Fitting a minibinder to a DUF3303 protein

The surface this binder covers combines a helical face of mixed hydrophobic and charged side chains with neighbouring strands and loops. It belongs to a DUF3303 domain-containing protein from Chloroflexota.

Target sequence: MLYLASLSHTPEKCPGVALEIRDRVLRMSSTMTDVLQSHGCTLQGAWVSKSAHLTFMVLDAPNAHAVDDAMVDLGLAVWNTATTYPVITLEEAVAGLPQ

The 91-residue minibinder starts as: SKRGEIERAIERLVKAIKEGDNEEIERALRRILEIVEGSAKLQRDAIELSEEKLREEEAKEPNQKIRGGFAMALAILQMLIYDAEEAEAQQ

This is the structural model for those sequences.
């Protein structure tokens, strides 16, 4: 099932101004795929809005708890608030519409 | 040239992602950040070169785990390099 994780941080916790957070992001890069996989998750896409201090991740996961646990295990919850939404593709949504 | 060094570091990153070499992924990312440190021009170059190369590799990659690696690496570079532009503007 698809989930959208929205990761929000404050300007003072931004990797651009907090060197500790920058280092966490770089260290996370070395473990991210394995941590996601250990929770049954696969990353489908990721995007950053610099001015909004937001990162978006689309994950294929067995359930929302797996997504939440993965965000915690990645250390993303240390400097972000994570919000997870169950989503479907636009194609799936359109296919479900009445004629 | 510094641009050539960026291009080689991005190719190093692409190879590491395809091979699943996690330590090499981190080293390649750190190398790109090192090359561009203190230069807004090189930072823009790195973003442009990375976006072009990583999106191209992702688009032709059939393995979703490896595709996810390309997507995340680009997101990390966009996150970390754009912040350096803000830091430079504050000087």
């Amino acid at each position: 099932m698809l989930y959208l994780a929205s990761l929000s941080h404050t300007p003072e916790k931004c990797p651009g101004v907090a060197l500790e957070i920058r280092d966490r992001v770089l260290r996370m890069s070395s473990t991210m795929t394995d941590v996601l996989q250990s929770h049954g998750c696969t990353l489908q896409g990721a995007w950053v809005s610099k001015s909004a201090h937001l990162t978006f991740m689309v994950l294929d996961a067995p359930n929302a708890h797996a997504v939440d646990d993965a965000m915690v295990d990645l250390g993303l919850a240390v400097w972000n608030t994570a919000t997870t939404y169950p989503v479907i593709t636009l194609e799936e949504a359109v296919a479900g519409l009445p004629q | 040239s510094k641009r050539g060094e960026i291009e080689r570091a991005i190719e190093r990153l692409v190879k590491a992602i395809k091979e699943g070499d996690n330590e090499e992924i981190e080293r390649a990312l750190r190398r790109i950040l090192e090359i561009v440190e203190g230069s807004a021009k090189l930072q823009r170059d790195a973003i442009e070169l990375s976006e072009e190369k990583l999106r191209e590799e992702e688009a032709k990659e059939p393995n979703q785990k490896i595709r996810g690696g390309f997507a995340m690496a680009l997101a990390i570079l966009q996150m970390l390099i754009y912040d350096a532009e803000e830091a430079e503007a504050q000087q």

Its second and fourth helices face the target. All structures and binding changes described here are computed predictions, with none measured in the lab. Each step makes one or more replacements in the current lead, the best design so far, and is judged against it.

Q: What do p.Asn22Tyr in helix 2 and p.Tyr82Trp in helix 4 do together?

A: They are predicted to be deleterious. Tyr22 still hydrogen-bonds to target Asp34 but loses the asparagine's bond to the backbone of target Ser30. The larger ring at 82 leaves target Lys50 for Cys14 and Gly16. Either change could be responsible, and the starting design stays.

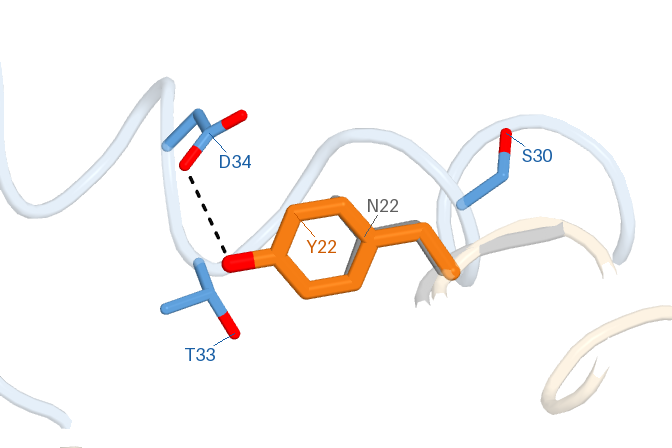
The p.Asn22Tyr replacement, with the old side chain gray, the new one orange, and target Ser30, Thr33 and Asp34 blue. Here and below, any dashes link polar atoms that lie close in one sampled model; the text follows the consensus of the predictions, so the two can differ.

Q: How does p.Asp83Tyr, in helix 4, fare?

A: This variant is predicted to bind better and becomes the current lead. The aspartate only grazes the target, whereas tyrosine settles among target His9, Cys14, Pro15, Val48, Lys50 and His53, hydrogen-bonding to the backbone of Leu54 and Thr55 and to the Thr55 side chain. The pocket seems to suit a ring that fills it and carries a hydroxyl to its polar groups.

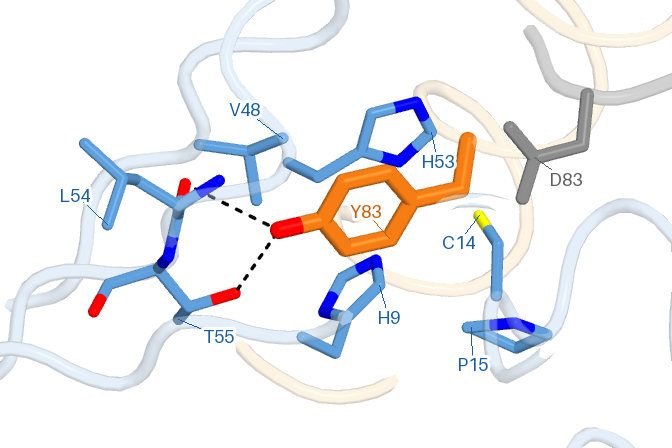
The p.Asp83Tyr replacement with target His9, Cys14, Pro15, Val48, His53, Leu54 and Thr55.

Q: What follows from p.Arg67Phe, p.Tyr82Gly and p.Glu86Gln, all in helix 4?

A: Predicted binding is far worse. Phe67 finds no stable partner, Gly82 gives up the tyrosine's packing against target Val48 and Lys50, and Gln86 keeps target Lys50 but loses Ser51. Glycine may also loosen the helix, though the three effects cannot be separated.

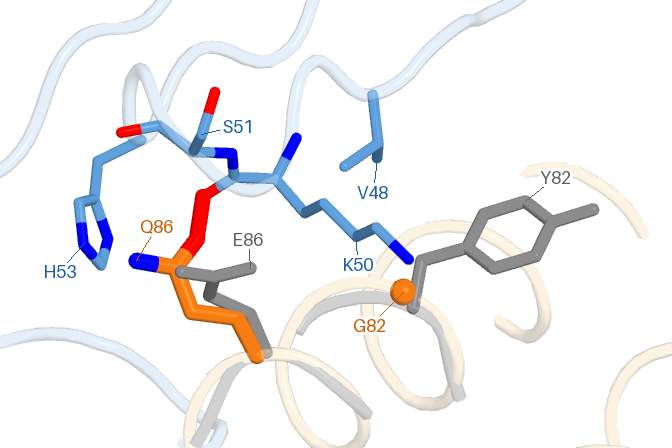
The p.Glu86Gln and p.Tyr82Gly replacements beside target Val48, Lys50, Ser51 and His53.

Q: What about p.Asn22Asp with p.Met79Tyr in helix 4?

A: The pair is predicted to be strongly deleterious, and the binder can no longer be placed reliably. In the current lead, Asn22 hydrogen-bonds to target Ser30 and Asp34, while Met79 rests against target Val25, Thr55 and Trp79. This step alone cannot say which disturbance matters.

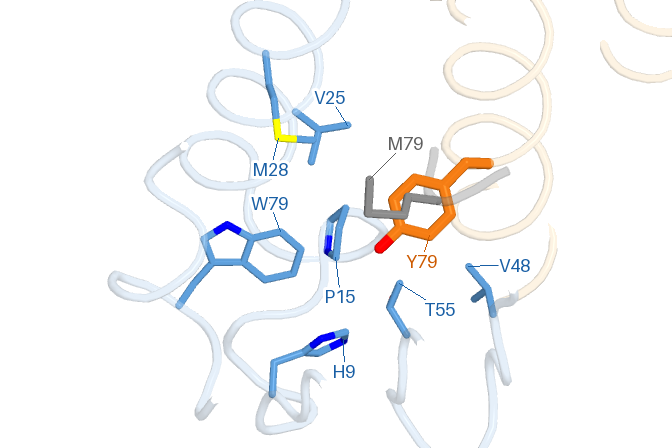
The p.Met79Tyr replacement among target Val25, Met28, Val48, Thr55 and Trp79.

Q: How do p.Glu26Thr and p.Leu33Val in helix 2 combine with p.Leu80Arg in helix 4?

A: The design is predicted to bind much worse, with no dependable arrangement on the target. Binder Glu26 normally touches target Arg27, Leu33 touches target Leu26, and Leu80 covers target Arg22, Val25 and Leu26. Trimming one leucine and placing a positive charge near target Arg22 plausibly spoils this largely hydrophobic patch.

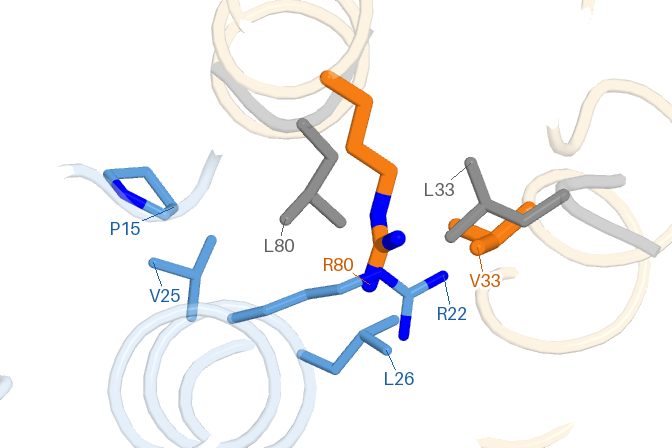
The p.Leu80Arg and p.Leu33Val replacements, overlaid on the earlier pose, with target Pro15, Arg22, Val25 and Leu26.

Q: And p.Glu26Ala and p.Leu33Ala with p.Ala84Ile in helix 4?

A: These are also predicted to be highly deleterious, leaving the binder's position uncertain. The alanines shorten side chains that reach target Arg27 and Leu26, while isoleucine adds bulk where Ala84 just brushes target Gly16. Lost packing or crowding could each contribute.

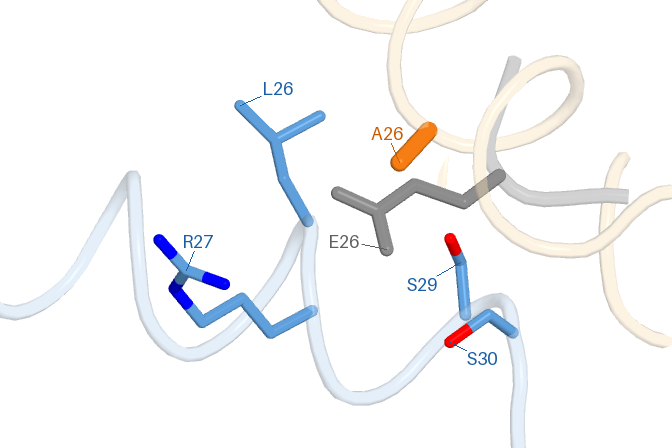
The p.Glu26Ala replacement near target Leu26, Arg27, Ser29 and Ser30.

Q: What does p.Asn22Asp do alone?

A: It is predicted to bind worse. Asp22 stays against target Ser30 but loses the hydrogen bonds to that residue's backbone and to target Asp34. A likely reason is that aspartate lacks the amide's hydrogen-bond donor and brings a negative charge near another.

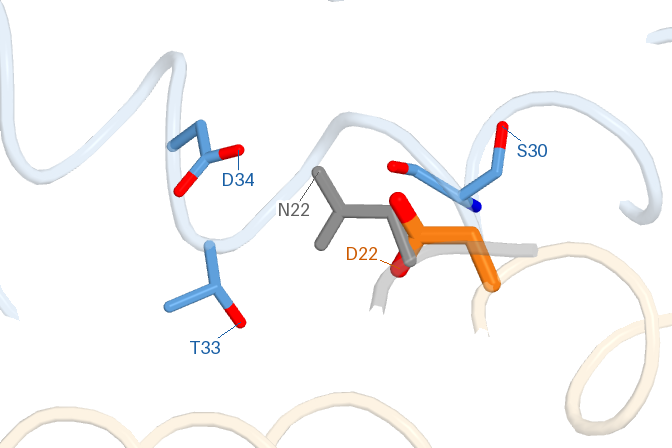
The p.Asn22Asp replacement with target Ser30, Thr33 and Asp34.

Q: What is the effect of p.Ile76Leu, in helix 4?

A: Predicted binding falls sharply. Isoleucine contacts target Val25, Met28 and Ser29, whereas leucine keeps Ser29 and trades the other two for Met32. Since these side chains are isomers, shape appears to matter here beyond hydrophobicity.

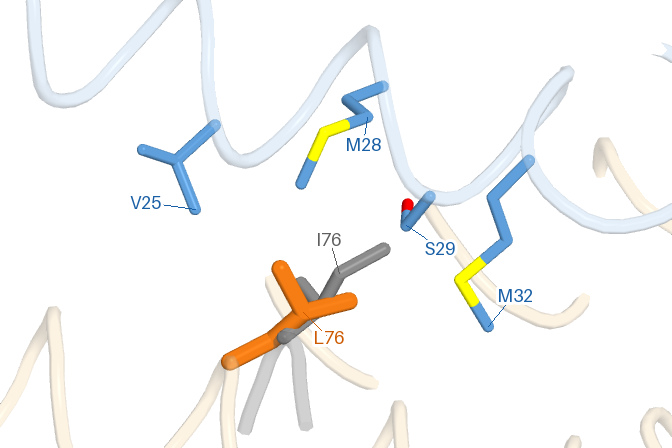
The p.Ile76Leu replacement beside target Val25, Met28, Ser29 and Met32.

Q: How does p.Met79Tyr behave by itself?

A: It is predicted to be strongly deleterious, and no trustworthy complex emerges. A rigid ring may not fit where flexible methionine meets target Val25, Thr55 and Trp79, at least while binder Tyr83 fills the adjacent pocket. This replacement could be enough to explain the earlier result with p.Asn22Asp.

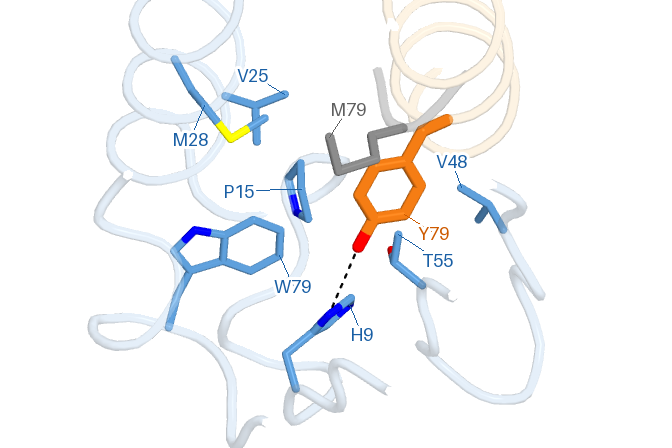
The p.Met79Tyr replacement with target His9, Pro15, Val25, Thr55 and Trp79.

Q: What happens when helix 2 takes p.Glu26Gln, p.Leu29Pro and p.Arg30Tyr?

A: The variant is predicted to bind far worse and has no reliable placement. Glu26 and Arg30 lie against target Arg27 and Leu26 in the current lead. Leu29 hardly reaches target Ser29, but proline breaks backbone hydrogen bonding in a helix, making it a reasonable, unproven suspect.

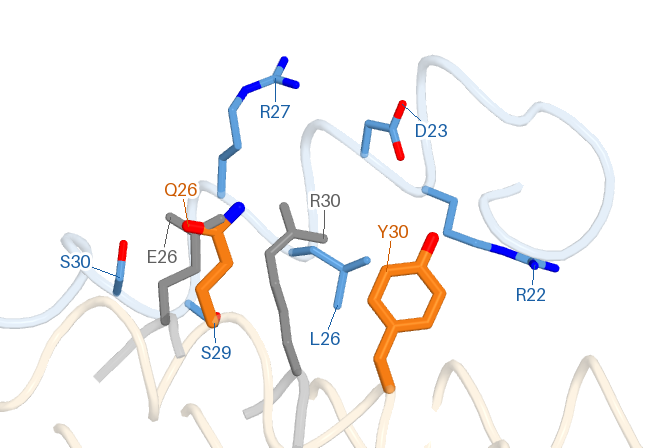
The p.Glu26Gln and p.Arg30Tyr replacements near target Asp23, Leu26, Arg27 and Ser30.

Q: What comes of pairing p.Asn22Asp with p.Leu80Met?

A: The prediction is strongly deleterious, with the binding arrangement unresolved. The drop exceeds that for Asp22 alone, suggesting that in this setting methionine substitutes poorly for the leucine against target Arg22, Val25 and Leu26.

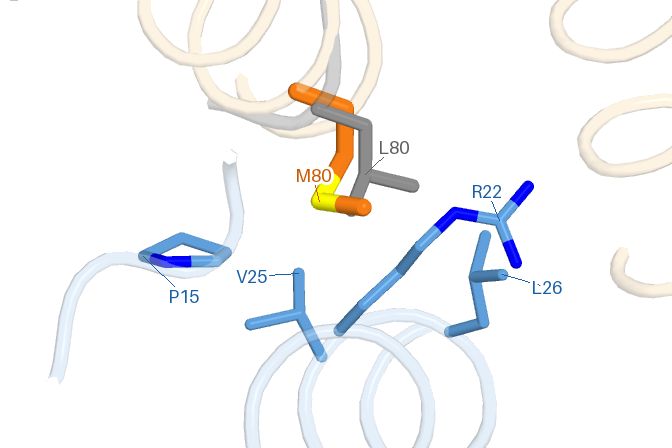
The p.Leu80Met replacement with target Pro15, Arg22, Val25 and Leu26.

Q: How does p.Tyr82Glu compare?

A: It is predicted to bind worse. Glutamate keeps contact with target Val48 and Lys50 and even adds a salt bridge to the lysine, so the local contacts do not explain the result. Elsewhere, binder Asn22 loses its bond to target Asp34, and binder Ile25 leaves target Ser29.

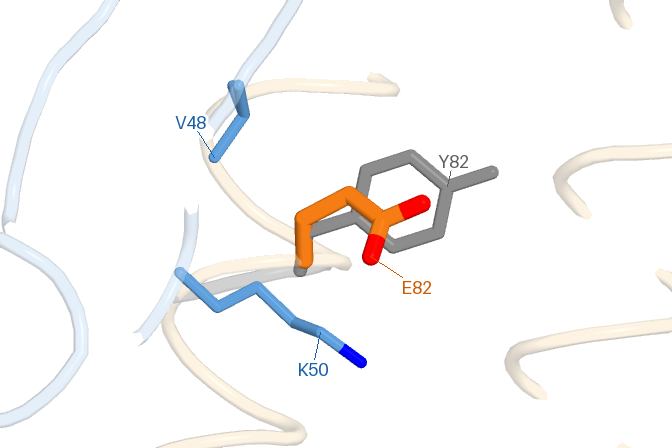
The p.Tyr82Glu replacement beside target Val48 and Lys50.

Q: What does p.Glu86Asp do?

A: It is predicted to be highly deleterious. The shorter acid still touches target Lys50 but no longer Ser51, and the same Asn22 and Ile25 contacts disappear as in the previous step. Reach may matter, although these small changes hardly account for so large a drop.

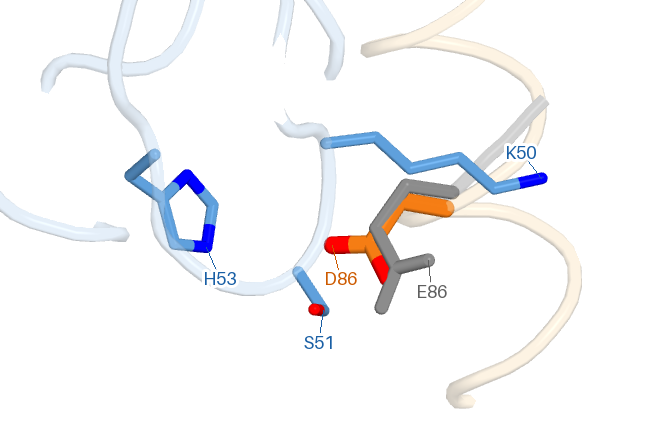
The p.Glu86Asp replacement with target Lys50, Ser51 and His53.

Q: What about p.Ala73Trp and p.Tyr82Asp, both in helix 4?

A: Much worse binding is predicted, without a credible docked structure. Ala73 only skims target Met32, and there may be too little room for tryptophan. Aspartate meanwhile removes the ring lying against target Val48 and Lys50. Neither effect is isolated.

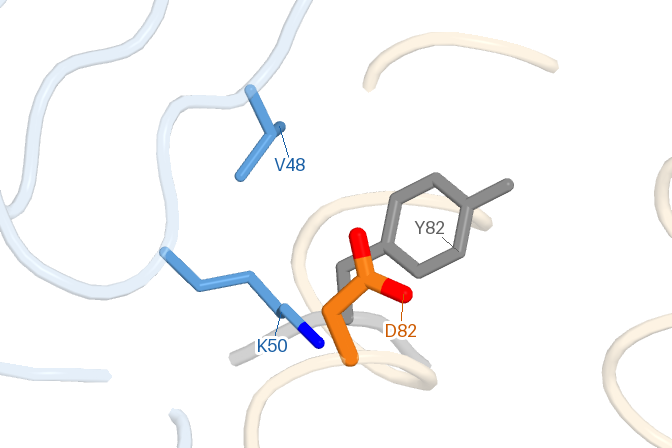
The p.Tyr82Asp replacement, overlaid on the earlier pose, with target Val48 and Lys50.

Q: How do p.Asn22Asp, p.Arg67Phe and p.Gly69Val fare together?

A: They are predicted to be beneficial, and all three join Tyr83 in the current lead. In helix 4, Val69 packs against target Thr33, where glycine offered only a faint contact with Met32. Phe67 lightly brushes target Leu43 and Gln44. Asp22 again loses its hydrogen bonds and sits near the like-charged target Asp34. Because it is unfavorable alone, the gain probably comes from one or both of its companions.

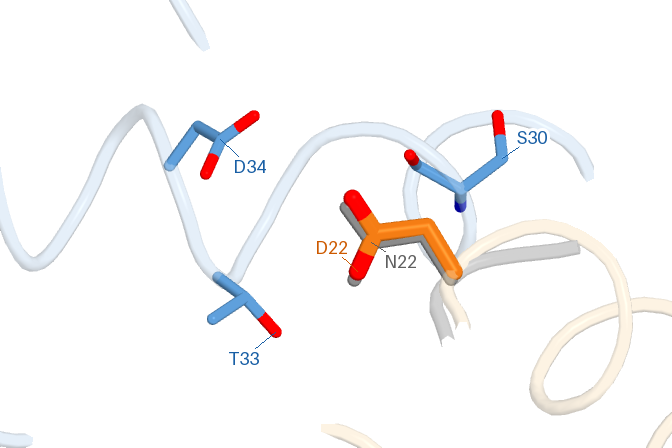
The p.Asn22Asp replacement near target Ser30, Thr33 and Asp34.

Q: What comes of pairing p.Met79Tyr with p.Leu80Met?

A: The design is predicted to bind better, and both replacements are carried forward. The binder shifts on the target. Position 79 leaves target Val25 and Trp79, and its tyrosine takes over the pocket formerly held by Tyr83, including the hydrogen bonds to target Leu54 and Thr55. Met80 keeps target Arg22 and exchanges Val25 and Leu26 for Gly16, while binder Arg30 gains a salt bridge to target Asp23.

Both replacements appear in earlier designs with much worse predictions. Their pairing, the previous step's changes, or both may be what permits the new arrangement.

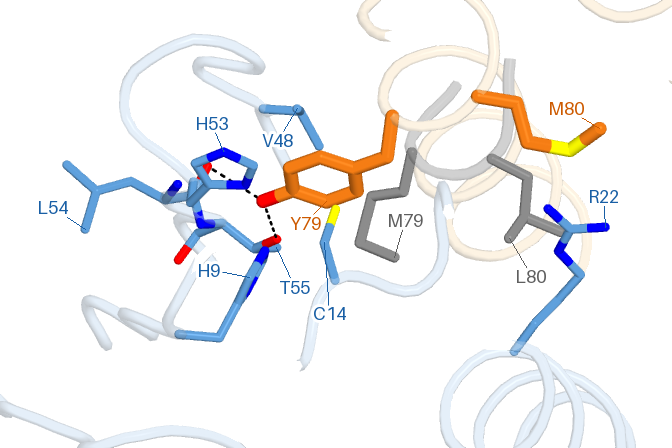
The p.Met79Tyr and p.Leu80Met replacements, with the old binder overlaid on the new pose, among target His9, Cys14, Arg22, Val48, His53, Leu54 and Thr55.

Q: What follows from p.Glu37Asp in a loop, plus p.Met72Trp and p.Met80Gln in helix 4?

A: The set is predicted to be deleterious. Trp72 keeps target Met28 and Met32 and reaches further, to residues including Leu7, Val25 and Trp79. However, the shorter Asp37 loses the salt bridge to target Arg22, and Gln80 also lets go of that arginine. Those losses may outweigh the added packing, or the large ring may itself fit poorly.

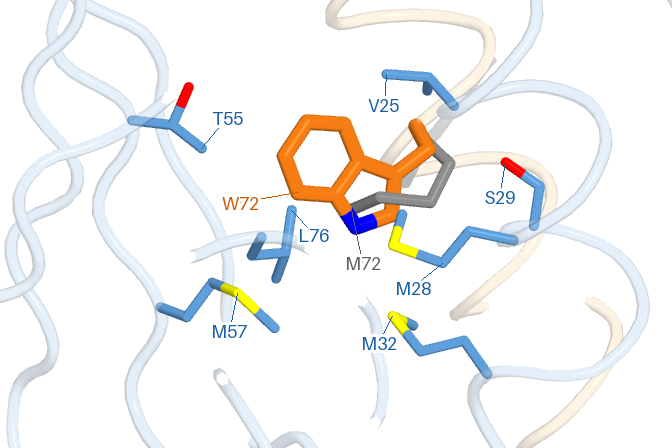
The p.Met72Trp replacement among target Val25, Met28, Ser29, Met32, Thr55, Met57 and Leu76.

Q: How does helix 4 respond to p.Lys65Tyr and p.Met72Ser?

A: Predicted binding is far worse, and the binder's placement becomes unreliable. In the current lead, Lys65 bonds to the backbone of target Ser30 and touches Thr33, while Met72 covers target Met28, Ser29 and Met32. A small polar serine probably cannot replace that cover, and tyrosine may not reproduce the lysine's bond.

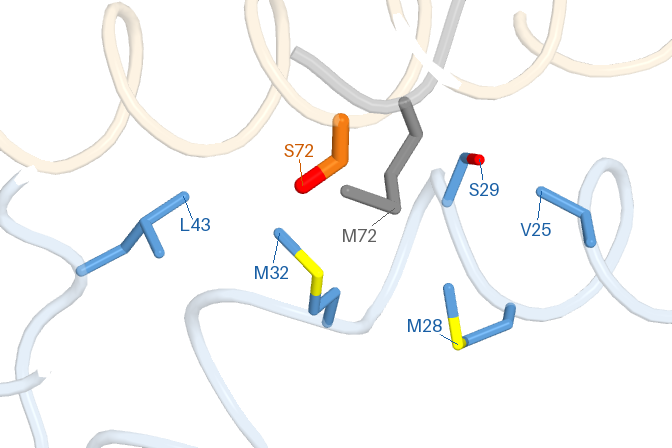
The p.Met72Ser replacement, overlaid on the earlier pose, with target Val25, Met28, Ser29, Met32 and Leu43.

Q: What do p.Gly68Met, p.Met72Phe and p.Tyr79Met do in helix 4?

A: They are predicted to be strongly deleterious. Met68 gains packing against target Met32 and Leu43, and Phe72 trades target Ser29 for Val25. Met79 retains only target Cys14 and Pro15 from the tyrosine's pocket and none of its hydrogen bonds. That loss is the likeliest cause, though it is not tested separately.

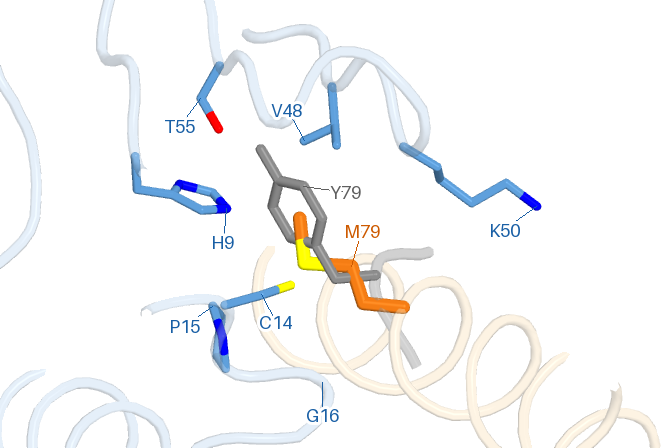
The p.Tyr79Met replacement with target His9, Cys14, Pro15, Val48, Lys50 and Thr55.

The best design overall carries p.Asn22Asp, p.Arg67Phe, p.Gly69Val, p.Met79Tyr, p.Leu80Met and p.Asp83Tyr. It is predicted to bind far better than the start, with a confidently modelled interface.

Its sequence is: SKRGEIERAIERLVKAIKEGDDEEIERALRRILEIVEGSAKLQRDAIELSEEKLREEEAKEPNQKIFGVFAMALAILQYMIYYAEEAEAQQ

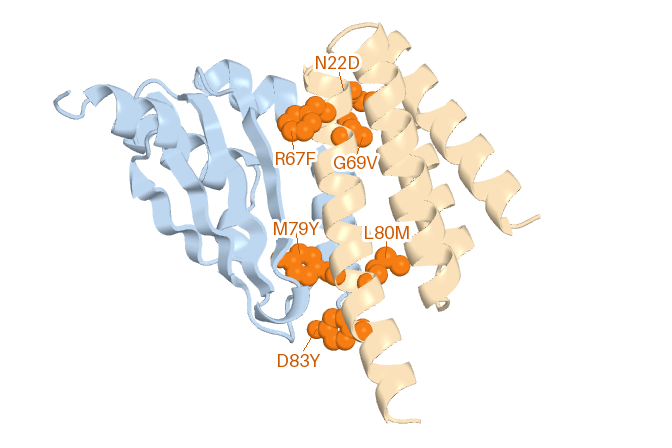
The whole final complex, with the target pale blue, the binder pale orange, and side chains that differ from the start as orange spheres.

Above all, the predictions favor a tyrosine in the target pocket lined by His9, Cys14, Pro15, Val48, Lys50 and His53, hydrogen-bonded to Leu54 and Thr55. Binder position 83 or 79 can supply it, depending on the pose. With Tyr79 inside, Tyr83 lies along the target loop and bonds to the Pro11 backbone, while Tyr82 covers target Lys50, Ser51 and His53.

Along the target's helical face, they favor hydrophobic side chains of matching shape: binder Met72 against target Met28 and Met32, Ile76 against Val25 and Leu26, Leu29 and Leu33 against Leu26, and Met80 against Gly16 and Arg22. Binder Phe67 covers the target strand from Leu43 to Gly45. Polar contacts surround this packing, with binder Gln64 and Lys65 bonding to the target backbone, and binder Arg30, Glu37 and Glu85 pairing with target Asp23, Arg22 and Lys50, respectively. Most of these contacts are not tested individually.

In the earlier pose, the predictions disfavor leucine at binder position 76, glutamate at 82, aspartate at 86 and aspartate alone at 22. Combined replacements also argue, less directly, against proline in helix 2, shrinking the hydrophobic contacts and removing the pocket tyrosine. An extra salt bridge or more packing does not guarantee better predicted binding, and a replacement disfavored in one setting may be accepted once its neighbours change.